# Nanobody variants against Dictyostelium GAF domain-containing protein A

Target, GAF domain-containing protein A of Dictyostelium discoideum: MAEDLEISKGSKEEQYENLLPQIEGLLTGENNQIANLANVTAALKEQFNFFWVGFYLVDTENELVLAPFQGPIACTRIRKGRGVCGTAWQQEKTLIVPDVEKFPGHIACSSLSKSEIVLPLYKQGNIIGVLDVDSDKLNSFDEIDEKYLTQILKLLDN

Starting nanobody (VHH): QLQLQESGPGLVKPSETLSLTCTVSGGSISSSDYTWGWIRQPPGKGLEWIGHIYADVRPYYNPSLENRVTISVDTSKNQFSLKLSSVTAADTAVYYCARGPGYIVAGDAPDFDYRGQGTLVTVSS

In the starting model, the binder's CDR3 loop lay along a target strand, with backbone hydrogen bonds from binder Ile104 to target Ile96 and from binder Ala106 to target Thr94. CDR2 met target Pro98 and the stretch from Asn139 to Glu143, while CDR1 reached target Lys102. Numbering is sequential along each chain and follows no antibody scheme.

All structures and effects on binding were computed predictions, not measurements. Each mutant was made from, and compared with, the best design so far, called the template. Changes always refer to binder residues.

## CDR3 and the target strand

The first mutant was p.Asp56Ser + p.Ala106Pro + p.Asp108Ser. Asp56 had no stable partner, Ala106 lay against target Thr94 and Glu146, and Asp108 formed a salt bridge with target Lys93. Predicted binding was about the same, and the template was kept. Pro106 reached target Ile96 but, having no amide hydrogen, lost the backbone bond to Thr94, while Ser108 replaced the salt bridge with a hydrogen bond. Gains and losses may have cancelled.

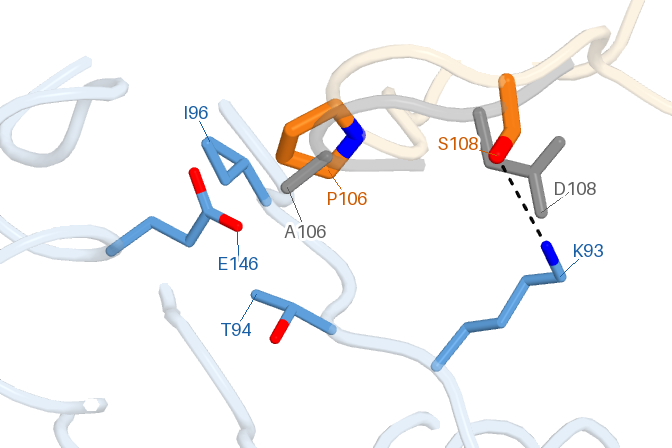
Changes p.Ala106Pro + p.Asp108Ser, with old side chains in gray, new ones in orange, and target Lys93, Thr94, Ile96 and Glu146 in blue. Dashes in these pictures mark polar contacts in a single prediction; the text follows the consensus of the predictions, so the two can differ.

The change p.Val105Thr altered a residue that rested on target Lys93 and Leu95. Computed binding went down, and valine stayed. The mutant could not be placed reliably on the target. Threonine swaps a methyl for a hydroxyl, which plausibly suited the leucine and the lysine's hydrocarbon stem less well.

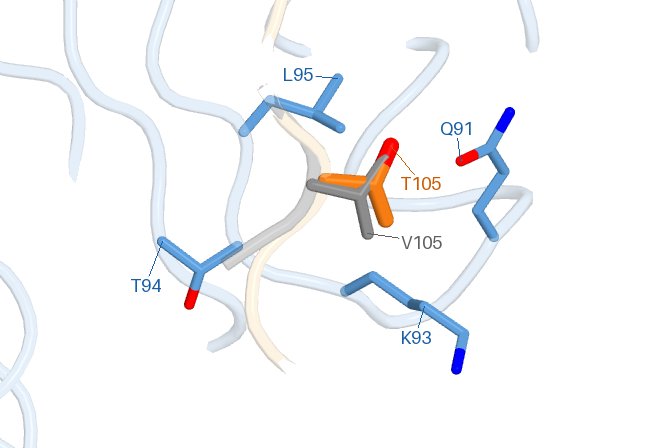
The change p.Val105Thr beside target Gln91, Lys93, Thr94 and Leu95.

Next came p.Tyr54Phe + p.Gly102Pro + p.Ala106Val. Tyr54 lay on target Pro98, which Gly102 only grazed, and Ala106 contacted target Thr94 and Glu146. Predicted affinity was higher, and this mutant became the template. Phe54 stayed on Pro98, Pro102 met target Lys102 and Pro104, and Val106 added target Ile96 while keeping the backbone bond. Extra nonpolar contact and a stiffer loop may both have helped, but no single change could be credited.

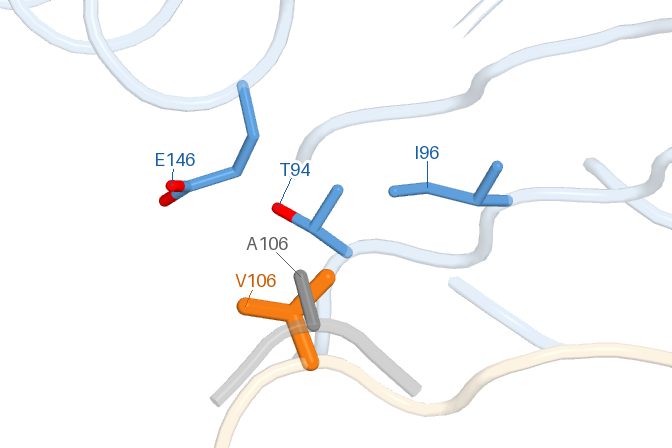
The change p.Ala106Val with target Thr94, Ile96 and Glu146.

In p.Val105Gln, a longer, polar side chain replaced the valine on target Lys93 and Leu95. Predicted binding was slightly weaker, so the change was dropped. Gln105 kept both contacts and hydrogen-bonded to target Gln91, which perhaps did not quite repay the cost of putting a polar group there.

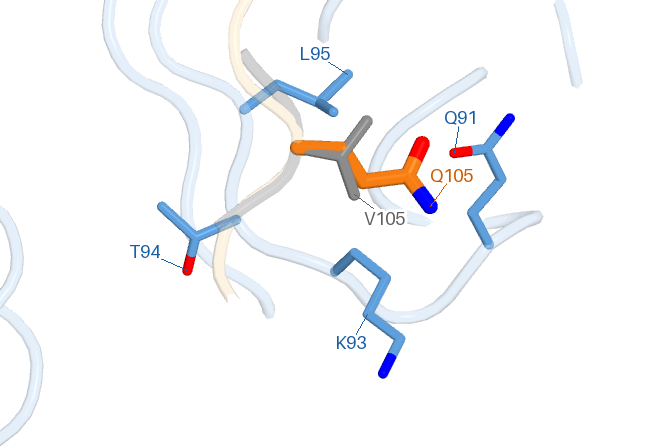
The change p.Val105Gln near target Gln91, Lys93, Thr94 and Leu95.

The mutant p.Asp108Glu lengthened the acid paired with target Lys93. Computed binding held level, and aspartate was retained. Glu108 made the same salt bridge, suggesting that the flexible lysine accommodated either length.

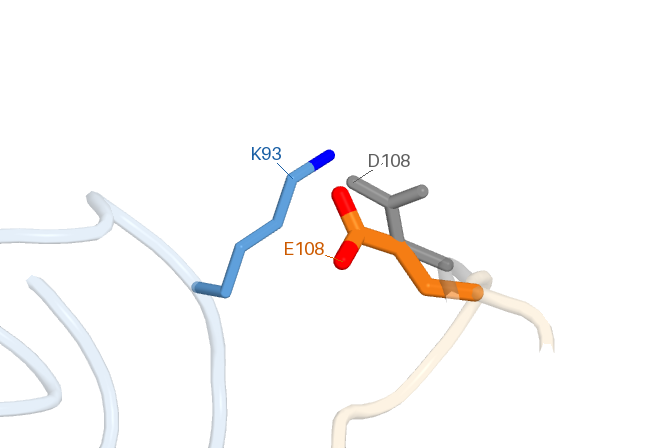
The change p.Asp108Glu opposite target Lys93.

Three neighbours changed in p.Val105Ile + p.Val106Ser + p.Gly107Ala. Val105 had touched target Lys93 and Leu95, Val106 had touched target Thr94, Ile96 and Glu146, and Gly107 had no lasting contact. The combination was predicted to impair binding and was set aside. No dependable model of the complex emerged, so loss of the nonpolar side chain at 106 was only one possible cause.

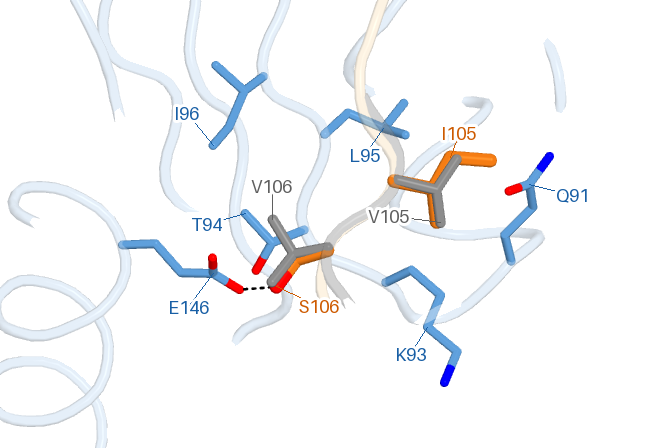
Changes p.Val105Ile + p.Val106Ser with target Gln91, Lys93 to Ile96, and Glu146.

## CDR2 near target Pro98 and Asn139

The change p.Phe54Tyr returned a hydroxyl to the ring lying on target Pro98. Computed binding went up, and the mutant became the template. Tyr54 sat on the same proline, so the contacts did not explain the gain.

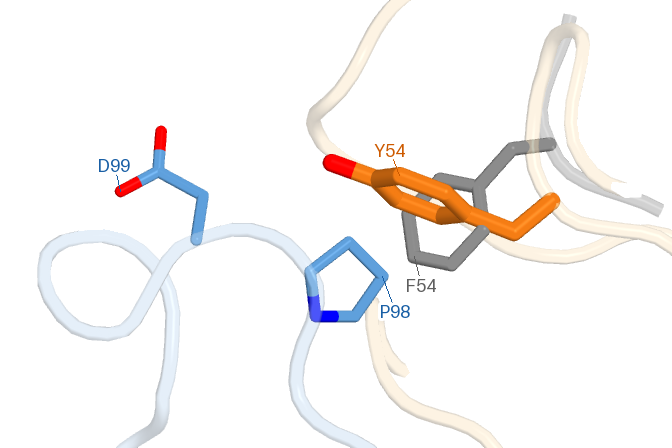
The change p.Phe54Tyr beside target Pro98 and Asp99.

In p.Asp56Ser, the old aspartate only brushed target Asn139. Predicted affinity was essentially unchanged, and the template stood. Ser56 made no stable contact. Binder Arg58 gained hydrogen bonds to target Asn139 and the Phe141 backbone but lost its salt bridge to target Glu143, possibly an even trade.

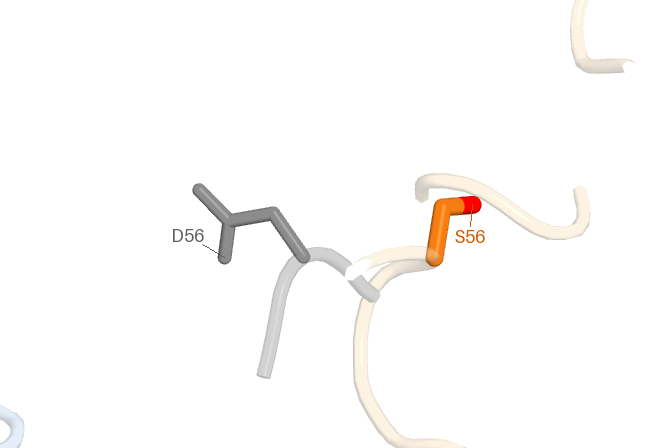
The change p.Asp56Ser, with the old binder overlaid on the new pose and no target residue near enough to draw.

## CDR3 residues 105 to 107

The mutant p.Gly107Asn added a side chain where glycine had no regular partner. Predicted binding hardly moved, and glycine remained in the template. Asn107 also stayed clear of the target and probably faced solvent.

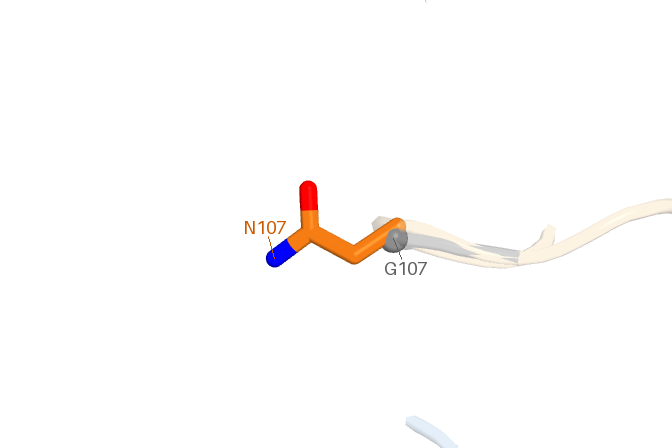
The change p.Gly107Asn, with no target residue in drawing range.

The pair p.Val105Thr + p.Val106Ser put hydroxyls in place of the valines covering target Lys93 to Ile96 and Glu146. Predicted affinity was far lower, and neither change was kept. Thr105 held target Leu95 but lost Lys93. Ser106 remained bonded to target Thr94 but lost Ile96 and Glu146, and the salt bridge from binder Asp33 to target Lys102 also disappeared. Backbone pairing apparently needed the support of nonpolar side chains.

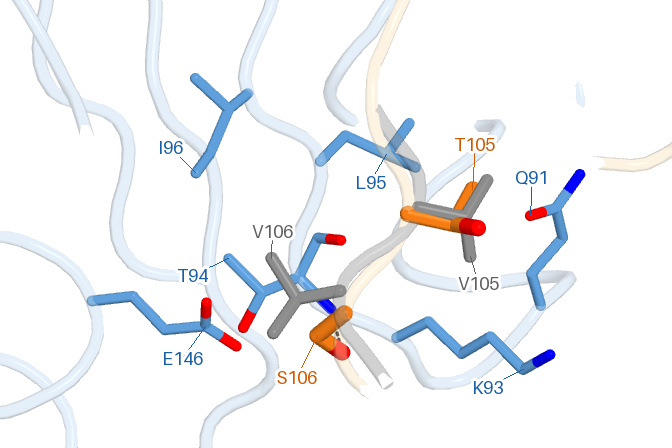
Changes p.Val105Thr + p.Val106Ser against target Gln91, Lys93 to Ile96, and Glu146.

The same two valines, with the same contacts, were replaced in p.Val105Ile + p.Val106Ser. This pair was expected to reduce affinity and was not adopted. Ile105 kept target Lys93 and Leu95, while Ser106 hydrogen-bonded to target Glu146 but lost Ile96. The drop was smaller than with Thr105, which supported a nonpolar preference at 105. Serine was the likelier source of the remaining loss, though it was never tested alone.

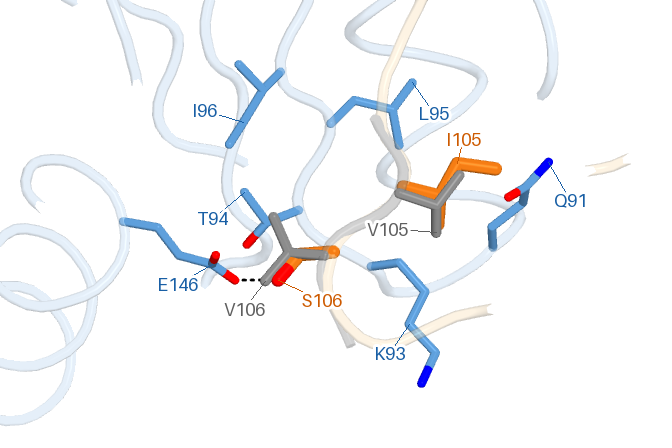
Changes p.Val105Ile + p.Val106Ser alongside target Gln91, Lys93 to Ile96, and Glu146.

## CDR2 and the CDR3 flank

In p.Val57Gly + p.Gly107Asn, the old valine made only glancing contact with target Asn139, and the old glycine made none that persisted. Predicted binding was stronger, and both changes entered the template. Gly57 had no stable partner, and Asn107 merely skimmed target Lys93. Since p.Gly107Asn alone had been neutral on the same template, the gain pointed to Gly57 or to the combination. The contacts offered no explanation, although glycine may have relaxed the CDR2 turn.

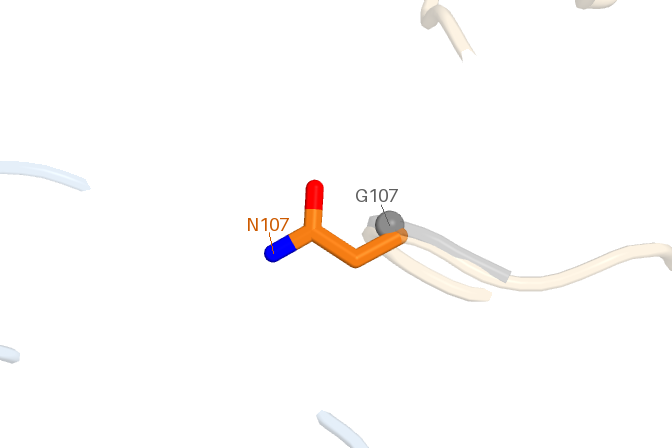
The change p.Gly107Asn, with no target residue close enough to show.

The change p.Tyr54Phe then removed the hydroxyl from the ring on target Pro98. It was predicted to improve binding and was carried forward. Phe54 stayed on Pro98, and binder Arg58 gained hydrogen bonds to target Asn139 and the Phe141 backbone as binder Asp56 lost its bond to Asn139. The same Arg58 bonds had appeared in the neutral p.Asp56Ser mutant, and the opposite swap at 54 had been favored earlier. The preference may therefore depend on neighbouring residues or reflect variation between predictions.

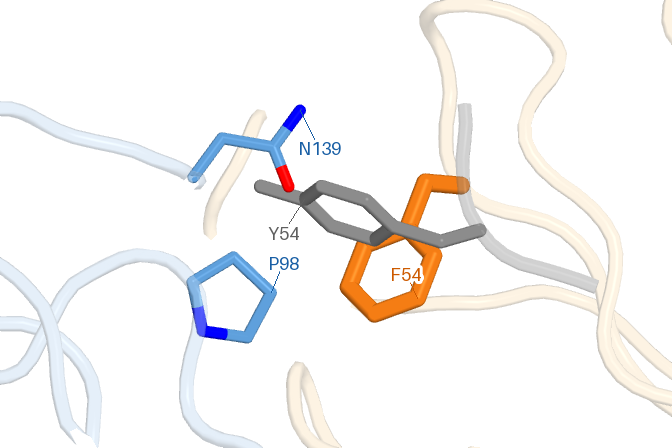
The change p.Tyr54Phe with target Pro98 and Asn139.

The mutant p.Ala109Pro replaced an alanine that did not consistently touch the target. Computed binding stayed about level, and alanine was kept. Pro109 likewise found no partner, suggesting a tolerant position outside the interface.

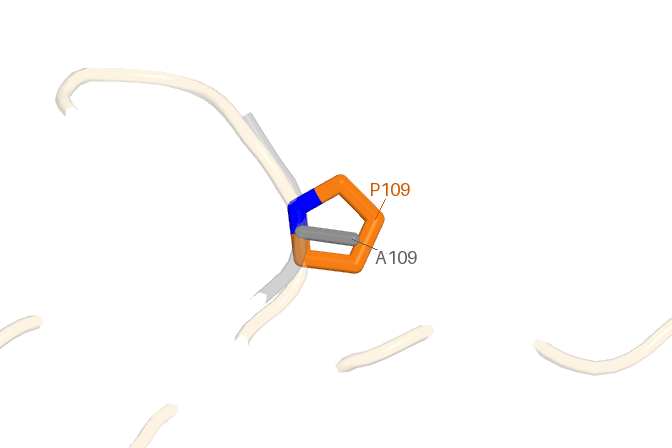
The change p.Ala109Pro, with no target residue near enough to appear.

## The interface as a whole

The best design carried p.Tyr54Phe + p.Val57Gly + p.Gly102Pro + p.Ala106Val + p.Gly107Asn. Its predicted binding was far stronger than that of the start, and its interface was modelled with confidence.

Its sequence: QLQLQESGPGLVKPSETLSLTCTVSGGSISSSDYTWGWIRQPPGKGLEWIGHIFADGRPYYNPSLENRVTISVDTSKNQFSLKLSSVTAADTAVYYCARGPPYIVVNDAPDFDYRGQGTLVTVSS

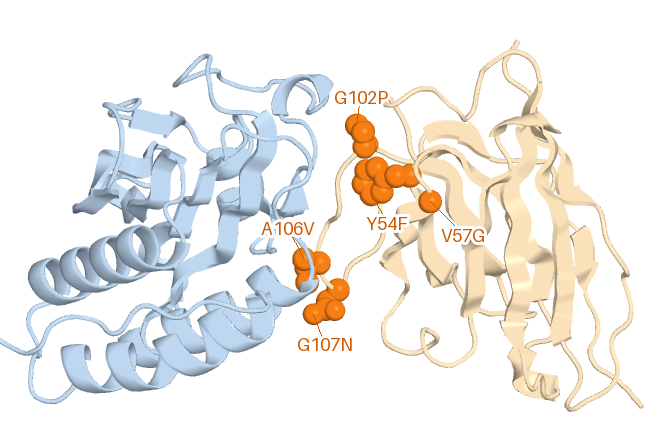
The whole final complex, with the target in pale blue, the binder in pale orange, and side chains that differ from the start as orange spheres.

The predictions favored a CDR3 that paired its backbone with target Ile96 and Thr94 through binder positions 104 and 106, supported by nonpolar side chains. Valine did best at 105, over target Lys93 and Leu95, and the leading designs had valine at 106, reaching target Ile96. Binder Pro102 lay against target Lys102, and binder Tyr103 covered target Val97, Phe103 and Pro104. In CDR2, an aromatic ring at 54 covered target Pro98, with no fixed preference between phenylalanine and tyrosine, and glycine at 57 was favored in the company of Asn107.

Around this core, binder Asp33 and Asp108 paired with target Lys102 and Lys93, and glutamate served equally at 108. Binder Arg58 and Tyr60 met the target stretch from Asn139 to Glu143. Positions 33, 58, 60, 103 and 104 were never varied, so their roles rested on modelled contacts alone. The predictions argued chiefly against polar side chains at 105 and, less directly, serine at 106, even where these added a hydrogen bond.